A tryptophan flanked by tyrosines and two aspartates is the landmark of this site on a plasminogen kringle domain from the tammar wallaby (Notamacropus eugenii). The binder is a nanobody, and both chains are numbered sequentially, not by an antibody scheme.

Target: DCKSGNGRNYRGTLSKTKSGITCQKWSDLSPHVPNYAPSKYPDAGLEKNYCRNPDDDVKGPWCYTTNPDIRYEYCDVPEC

Starting nanobody: EVQLVESGGGLVQPGRSLTLSCAASGFTVSNYIMGWYRQAPGKQRELVAAIRGEELIYIDSVRGRFTISRDNAKNSIYLQMNSLRPEDTALYYCARQGNRANPDDYYNYWGQGTQVTVSS

Here is the predicted structure of the unmutated complex.
């Protein structure tokens, strides 16, 4: 359950950010309205609340957080 | 400097209407997801409606009763609230949410809120 490169193809099940905040489900609209939603990016693996990298961010997989004050955070996905 | 200033709240009877306004400064509203959230006492802040580009998003409990709109010339968003019910009583917040295009998209930005009270 590890990433290669930026983790664009990471499909593991880590669902917490680096600081331990539980990820928001990609299909949810609250607390954050997502730019990256499964309905708009069906091939990006935006499943449940798993950390993903739909925009190939060089800092790796991330998620919207369940904290209404913090829109997104990076996840600590190990390198393979 | 990002600022969001809500107005238009008040005390109204059930079945009446209110229009909330949110004047934005320090950014262009059409470049962001803009939304209205509400928070009733003892509850979590919840989405009410949002605009993403040209897409209008509503939660089920307000669909058909509330209308969100944007006026790009005035850099403002509005919430027309019709057929108000006591359960709509809440502090209503205007919000700016980013698209991850720049560093300040890490946080949502909130206004101070405007109180809507629906009571006989």
């Amino acid at each position: 359950d590890c990433k290669s490169g930026n983790g664009r193809n990471y499909r593991g099940t880590l669902s917490k950010t680096k600081s331990g905040i539980t990820c928001q489900k990609w299909s949810d609209l609250s607390p954050h309205v997502p730019n990256y939603a499964p309905s708009k990016y069906p091939d990006a693996g935006l499943e449940k609340n798993y950390c993903r990298n739909p925009d190939d961010d060089v800092k790796g997989p991330w998620c919207y957080t369940t904290n209404p004050d913090i829109r997104y955070e990076y996840c600590d996905v190990p390198e393979c | 400097e990002v600022q969001l200033v809500e107005s238009g709240g008040g005390l109204v009877q059930p079945g009446r209407s209110l229009t909330l306004s949110c004047a934005a400064s320090g950014f262009t509203v059409s470049n962001y997801i803009m939304g209205w959230y509400r928070q009733a006492p003892g509850k979590q802040r919840e989405l009410v409606a949002a605009i993403r580009g040209e897409e209008l998003i509503y939660i089920d409990s307000v669909r058909g009763r509330f209308t969100i709109s944007r006026d790009n010339a005035k850099n403002s968003i509005y919430l027309q609230m019709n057929s108000l019910r006591p359960e709509d009583t809440a502090l209503y917040y205007c919000a700016r949410q980013g698209n991850r295009a720049n560093p300040d998209d890490y946080y949502n930005y909130w206004g101070q809120g405007t109180q809507v009270t629906v009571s006989s």

All structures and binding effects here are computed, not measured.

At the start, the binder's Arg100 lies against that tryptophan, target Trp62. Other CDR3 residues follow the target from Pro68 to Glu73, while binder Ile33, Tyr37 and Leu47 cover the target loop from Leu29 to Val33. Every change is in the binder, and each mutant is built on the best design so far.

## Mutant 1

Tyr106Arg and Asn108Ser are both in CDR3. Tyr106 touches target Ile70, Tyr72 and Glu73 and pairs with the Arg71 backbone. Asn108 rests on target Arg71 and hydrogen-bonds to His32 and the Pro68 backbone.

Relative to the start, the pair is predicted to bind better, and both changes are kept. Arg106 retains the backbone pairing and the contact with target Tyr72. Ser108 holds target His32 and adds a backbone bond to Asp69, while binder Trp110 settles on target Pro68. The smaller serine may allow a closer approach, though either change could be responsible.

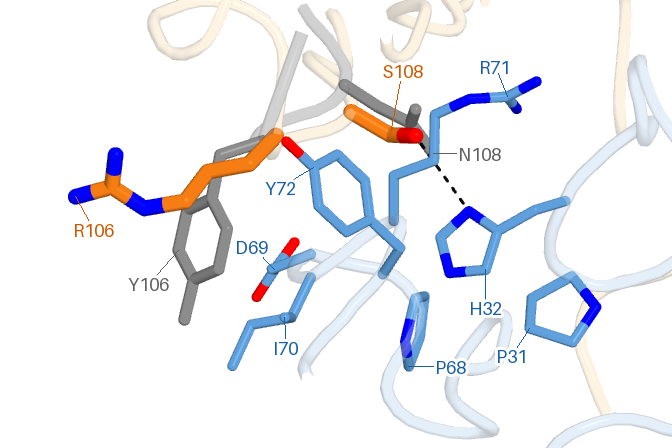
Tyr106Arg and Asn108Ser near target His32, Asp69 and Arg71, with old side chains gray, new ones orange and target residues blue. The close-ups each come from a single predicted structure, whose polar contacts are dashed; a bond that most other predictions lack is treated as absent in the text.

## Mutant 2

Gln97Met and Gly98Asp alter the beginning of CDR3. Gln97 lies against target His32 and hydrogen-bonds to Arg71 and the Val33 backbone. The Gly98 backbone also bonds to target Arg71.

The modelled complex is far weaker than with the best design so far, and no reliable pose emerges. Methionine lacks glutamine's amide, and aspartate may crowd the space around a glycine, but these are guesses.

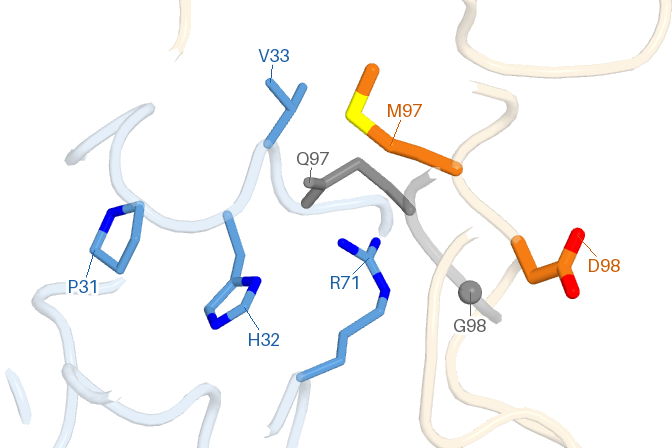
Gln97Met and Gly98Asp with target His32, Val33 and Arg71.

## Mutant 3

Arg100Val and Asp105Met remove two CDR3 charges. Arg100 forms salt bridges with target Asp55 and Asp57 and lies against Trp62 and Tyr72. Asp105 only grazes target Arg71 and Tyr72.

Carrying both, the binder is predicted to bind about as well as before, and neither is adopted. Val100 finds no lasting contact and Met105 stays peripheral. Binder Tyr37 gains a bond to the target's Leu29 backbone, but the contacts don't really explain why losing two salt bridges costs so little.

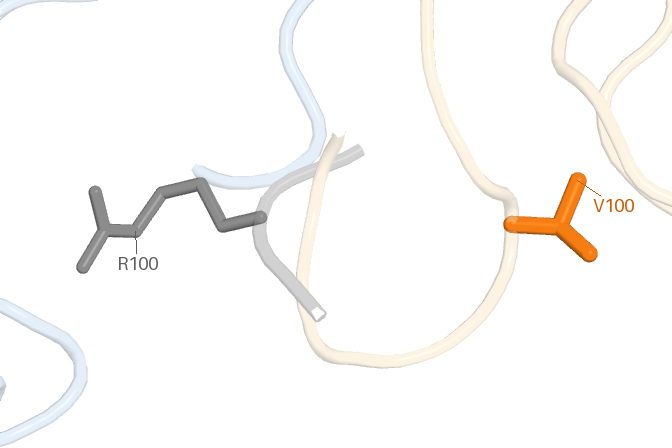
Arg100Val, with the old binder overlaid on the new pose and no target residue near enough to draw.

## Mutant 4

Arg100Leu and Asp105Gln again replace the arginine in the target's acidic, aromatic pocket and the aspartate at the interface's edge.

Against the best design so far, this pair probably loses on predicted binding and is dropped. Leu100 merely brushes target Asn35, Gln105 stays marginal, and binder Gly98 and Ser108 lose backbone bonds. A slight shift of CDR3 may compound the loss of the pocket contacts.

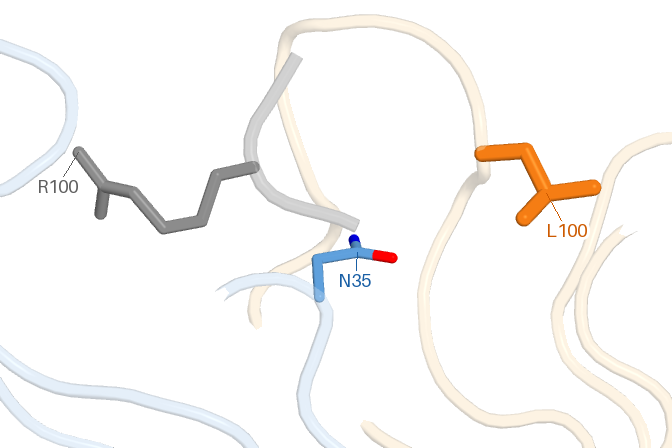
Arg100Leu near target Asn35, with the old binder overlaid on the new pose.

## Mutant 5

Arg106Tyr and Tyr107Arg swap two CDR3 neighbours. Arg106 pairs with the target's Arg71 backbone and touches its Tyr72, while Tyr107 rests on target Ile70.

Relative to the best design so far, the swap is expected to bind worse. Tyr106 makes the same contacts as arginine, but Arg107 leaves target Ile70 and only skims Asp69 and Arg71. Lost packing or the relocated charge could account for this.

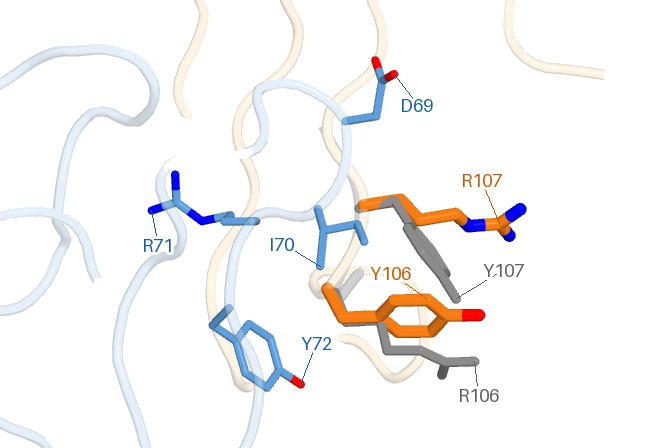
Arg106Tyr and Tyr107Arg along target Asp69 to Tyr72.

## Mutant 6

Arg52Glu in CDR2 comes with Gln97Asp. Arg52 bonds to the target's Pro34 backbone, close to the like charge of its Lys40. Gln97 links target His32, Val33 and Arg71.

The resulting complex is computed to be less tight, so both are discarded. The contacts look good: Glu52 bonds to target Asn35, and Asp97 keeps all three partners, now with a salt bridge to target Arg71. Stripping water from a carboxylate may cost more than that bridge repays.

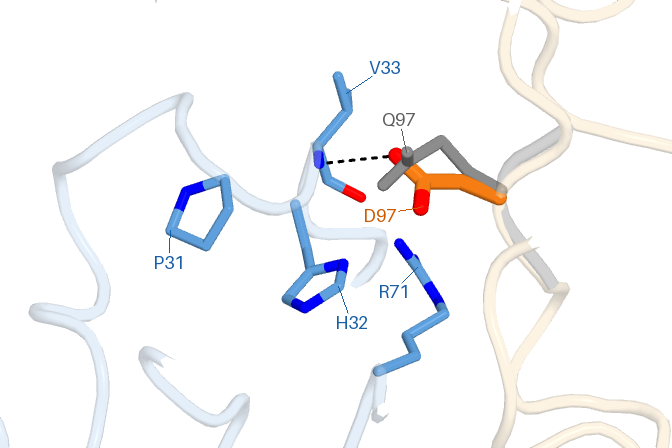
Gln97Asp among target His32, Val33 and Arg71.

## Mutant 7

Asn99Trp and Ala101Asp flank Arg100 in CDR3. Asn99 lightly touches target Asn35 and Arg71, and Ala101 has no consistent partner.

With these changes the binder is predicted to bind better, and both carry forward. Trp99 only grazes target Arg71 and Tyr72, Asp101 has no stable contact, and binder Gln97 gains packing against target Val33. That explains little, though an effect on loop shape is possible.

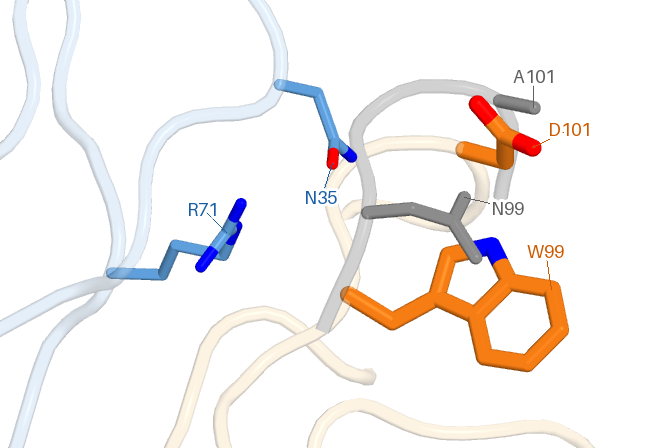
Asn99Trp and Ala101Asp with target Asn35 and Arg71.

## Mutant 8

Ile33Ala in CDR1 accompanies Pro103Leu in CDR3. Binder Ile33 sits against target Val33, while Pro103 hardly reaches target Tyr72.

Against the best design so far, the pair loses heavily on predicted binding and yields no dependable pose. Alanine may leave a gap in the hydrophobic cover over target Val33, and removing proline may loosen CDR3.

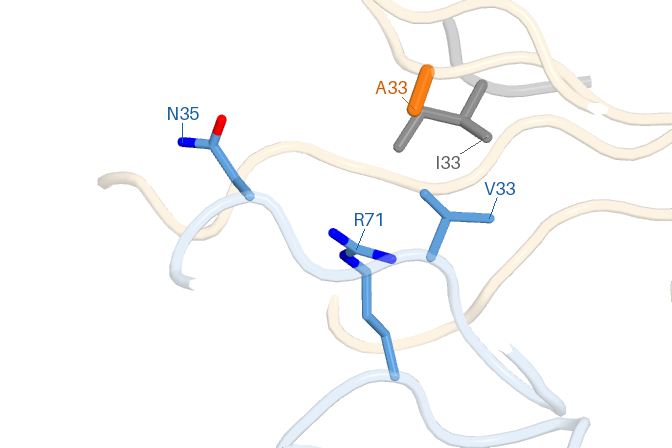
Ile33Ala with target Val33, Asn35 and Arg71.

## Mutant 9

Arg106Tyr now comes with Ser108Thr. Arg106 lies along target Arg71 and Tyr72, and Ser108 bonds to the target backbone at Pro68 and Asp69.

Compared with the best design so far, predicted binding is worse. Tyr106 adds packing against target Ile70, and Thr108 engages target His32 while keeping the Asp69 bond. Binder Gln97, however, loses its bond to the target's Pro31 backbone, so the extra bulk may disturb neighbouring contacts.

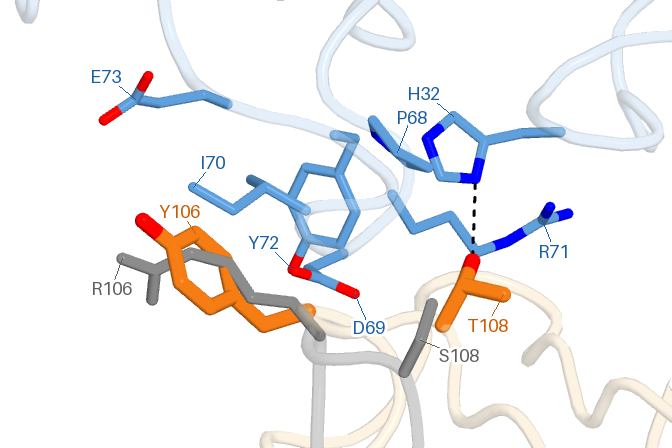
Arg106Tyr and Ser108Thr with target His32 and Pro68 to Glu73.

## Mutant 10

Arg52Val is a single change in CDR2. In the current model, Arg52 hydrogen-bonds to target Asn35 and the Pro34 backbone.

The complex is predicted to be tighter, and Val52 is kept. Valine itself just brushes target Val33, but binder Ile33 now reaches target Asn35, and binder Tyr37 gains target Ser30 and a bond to the Leu29 backbone. A compact, neutral residue probably lets this face seat better, and may ease repulsion from target Lys40.

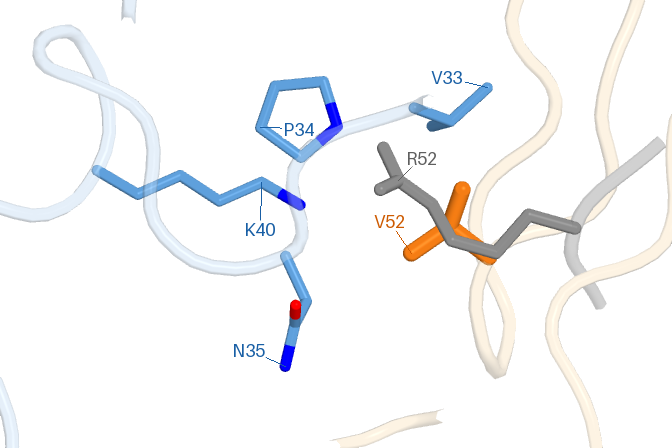
Arg52Val beside target Val33, Pro34, Asn35 and Lys40.

## Mutant 11

Trp99Ser is paired with Arg106Tyr. Trp99 now lies against target Asn35 and bonds to it through its own backbone. Arg106 makes backbone bonds with both target Arg71 and Tyr72.

Carrying these, the binder is expected to bind far worse. Ser99 has only glancing contacts. Tyr106 gains target Ile70 and Glu73 but lets go of Tyr72, and binder Gln97 loses its packing on target His32. Binder Asp101 also comes near target Asp55, a like charge. Several losses along CDR3 seem to add up.

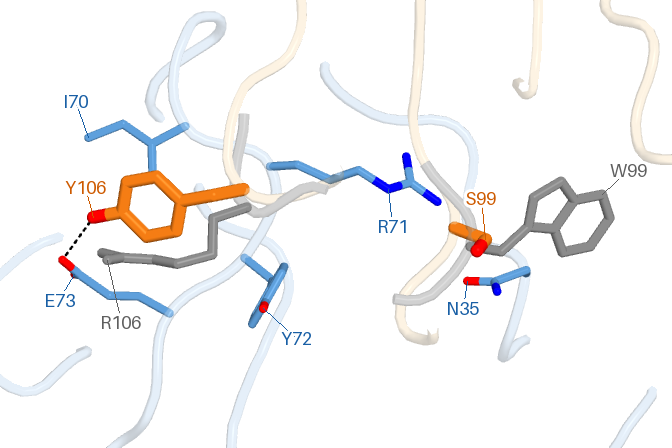
Arg106Tyr and Trp99Ser with target Asn35 and Ile70 to Glu73.

## Mutant 12

Arg100His and Tyr107Glu replace the arginine that bridges target Asp55 and Asp57 and a tyrosine that now only skims target Asp69 and Arg71.

Against the best design so far, this is a large predicted loss. His100 still occupies the pocket, hydrogen-bonding to target Asp55, Asp57 and Trp62, but forms no salt bridges. Glu107 remains peripheral, near target Asp69. Since mutant 3 tolerates losing Arg100, repulsion at Glu107 is a reasonable suspect, though it isn't tested alone.

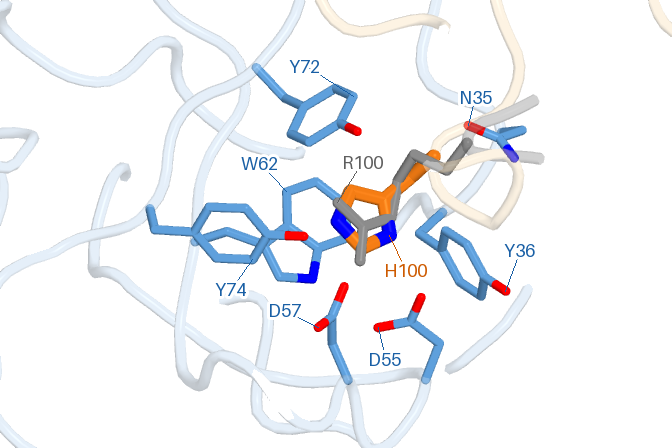
Arg100His among target Asp55, Asp57, Trp62 and Tyr72.

## Mutant 13

Gln97Glu turns an amide into an acid of nearly the same shape. Gln97 hydrogen-bonds to target His32 and Arg71 and to the backbone of Pro31 and Val33.

Relative to the best design so far, the mutant is predicted to bind worse. Glu97 keeps target His32 and forms a salt bridge with Arg71, but both bonds to the backbone disappear. Glutamine can donate as well as accept hydrogen bonds, which apparently matters more here than pairing charges.

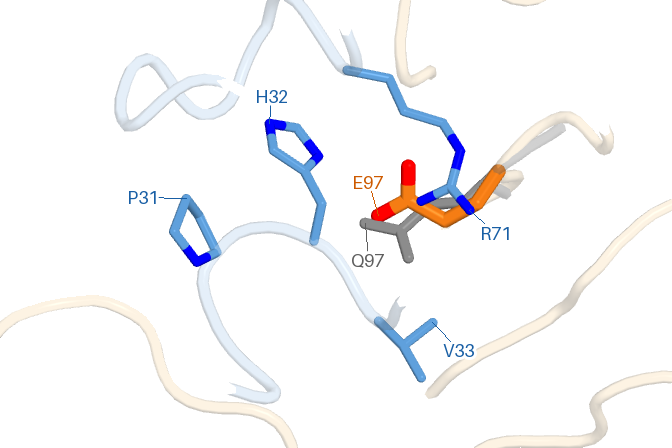
Gln97Glu with target Pro31, His32, Val33 and Arg71.

## Mutant 14

Gln97Phe replaces the same hydrogen-bonding glutamine, and Tyr107Glu replaces the tyrosine at the edge of target Asp69 and Arg71.

The computed complex is much weaker. Phe97 fits against target His32, Val33 and Arg71 without any hydrogen bonds, Glu107 makes little contact, and binder Trp99 and Arg106 each lose a backbone bond. Packing seems a poor substitute for the polar network, although Glu107, shared with mutant 12, may contribute.

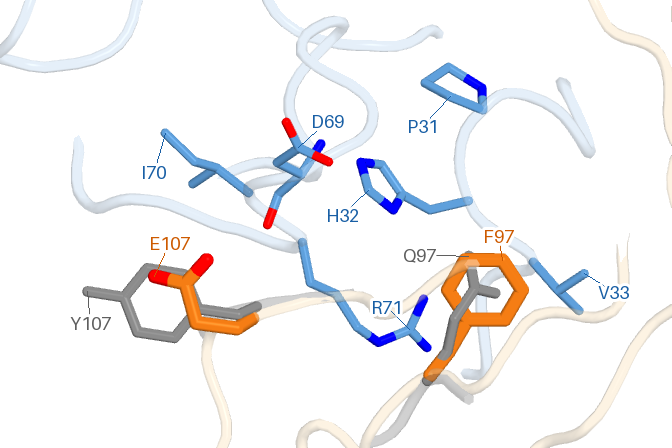
Gln97Phe and Tyr107Glu with target His32, Val33, Asp69 and Arg71.

## Mutant 15

Val52Glu and Gln97Val change a residue that brushes target Val33 and the glutamine between target His32 and Arg71.

With both, the binder is predicted to bind far worse, and there is no trustworthy pose to inspect. Valine cannot reproduce glutamine's side-chain bonds, which is a plausible cause, but the new charge at binder position 52 could matter too.

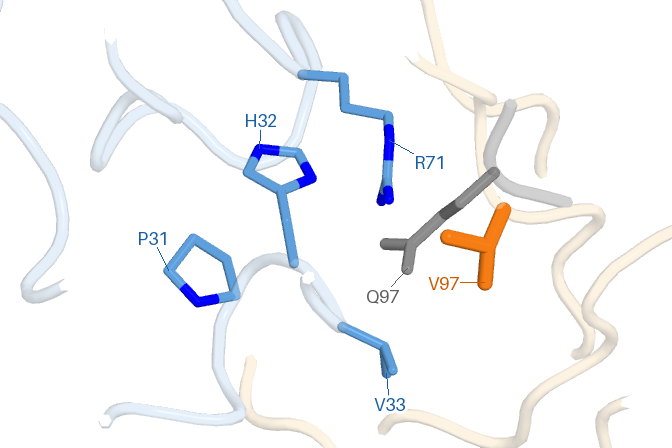
Gln97Val with target Pro31, His32, Val33 and Arg71.

## Mutant 16

Ala50Gly in CDR2 comes with Arg106Met. Ala50 touches target Val33, while Arg106 pairs with the target backbone at Arg71 and Tyr72.

Against the best design so far, the pair loses on modelled binding. Met106 preserves arginine's contacts, but Gly50 has no stable partner, and binder Tyr37 loses target Leu29 and Ser30. Either the missing methyl group or the missing positive charge could be the cause.

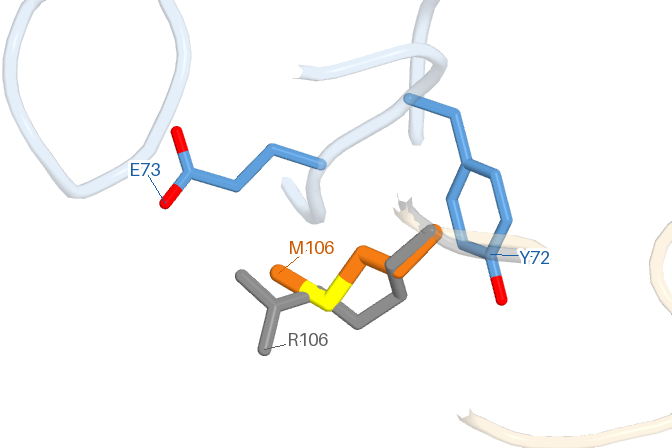
Arg106Met beside target Tyr72 and Glu73.

## Mutant 17

Trp99Leu shrinks the CDR3 residue that rests against target Asn35 and bonds to it through the backbone.

Predicted binding is about the same as for the best design so far, and Trp99 stays. Leu99 still touches target Asn35, although the hydrogen bond goes, as does binder Ala50's contact with target Val33. A medium-sized hydrophobic side chain appears to be enough.

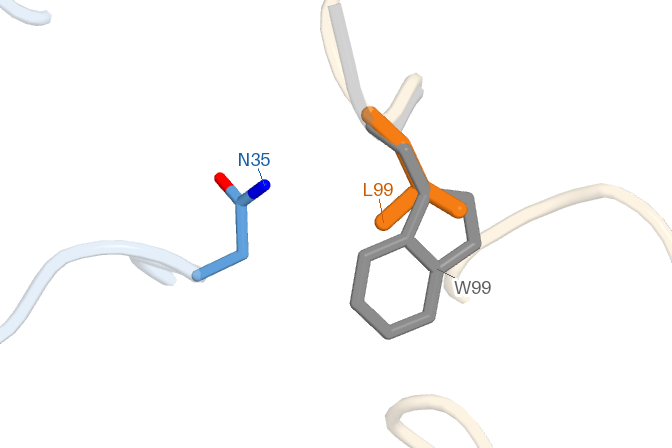
Trp99Leu next to target Asn35.

## Mutant 18

Gln97Asp and Arg100Lys change the glutamine linking the target's Pro31 loop to its Arg71, and the arginine in the pocket.

This complex is predicted to be less tight. Lys100 keeps the salt bridges to target Asp55 and Asp57 and the aromatic packing. Asp97 forms a salt bridge with target Arg71 but abandons Pro31, His32 and Val33. The resemblance to mutant 13 makes position 97 the likelier cause.

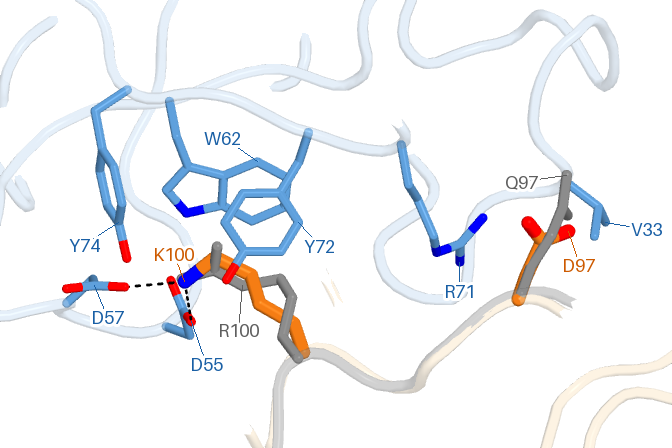
Arg100Lys and Gln97Asp with target Asp55, Asp57, Trp62 and Arg71.

## Mutant 19

Arg106Tyr by itself restores the starting residue. Arg106 lies against target Tyr72 and has backbone bonds with both it and Arg71.

Carrying tyrosine, the binder is expected to bind worse. Tyr106 keeps the bond to target Arg71 and gains Ile70 and Glu73, but loses Tyr72. This isolates a preference for arginine, consistent with mutants 5, 9 and 11. Because tyrosine retains the target Tyr72 contact in two of those, general attraction to the nearby acidic residues may also count, though Arg106 shows no salt bridge.

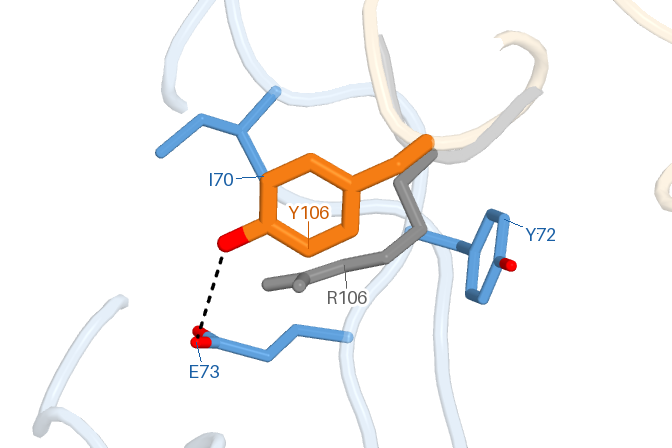
Arg106Tyr with target Ile70, Tyr72 and Glu73.

## What the target wants

The best design overall is mutant 10, which carries Arg52Val, Asn99Trp, Ala101Asp, Tyr106Arg and Asn108Ser. It is predicted to bind far better than the start, with a confidently modelled interface.

Final sequence: EVQLVESGGGLVQPGRSLTLSCAASGFTVSNYIMGWYRQAPGKQRELVAAIVGEELIYIDSVRGRFTISRDNAKNSIYLQMNSLRPEDTALYYCARQGWRDNPDDRYSYWGQGTQVTVSS

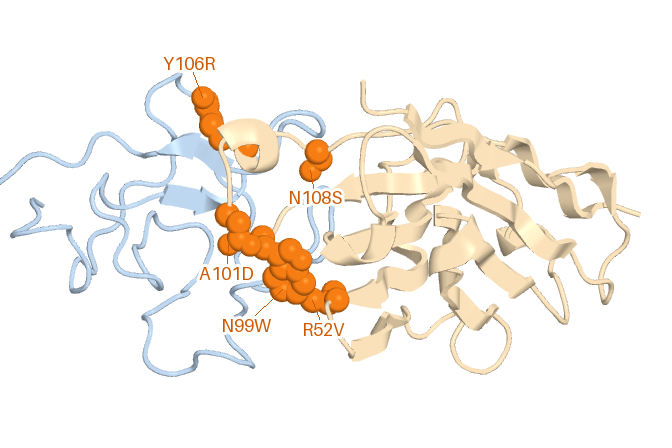
The final complex, with the target pale blue, the binder pale orange and side chains that differ from the start as orange spheres.

The predictions most consistently favor glutamine at binder position 97, where a neutral amide ties the target's Pro31 to Val33 segment to its Arg71. They also favor backbone pairing with the target between Asp69 and Tyr72, supplied by binder Arg106 and a small Ser108, with Gly98 and Trp110 adding bonds nearby.

Around target Val33, the favored surface is compact and largely hydrophobic: binder Ile33, Tyr37, Leu47 and Ala50, with valine rather than arginine at 52. Tryptophan or leucine serves at binder position 99. Binder Glu55 pairs with target Lys40, and binder Arg100 suits the acidic, aromatic pocket, although one mutant ties without it.

The predictions argue against acidic or hydrophobic residues at binder position 97 and tyrosine at 106. With less certainty, since these come only in pairs, they also disfavor a charge at 107 and trimming Ile33 or Ala50. On this target, a new salt bridge appears to be a poor trade for existing hydrogen bonds to the backbone.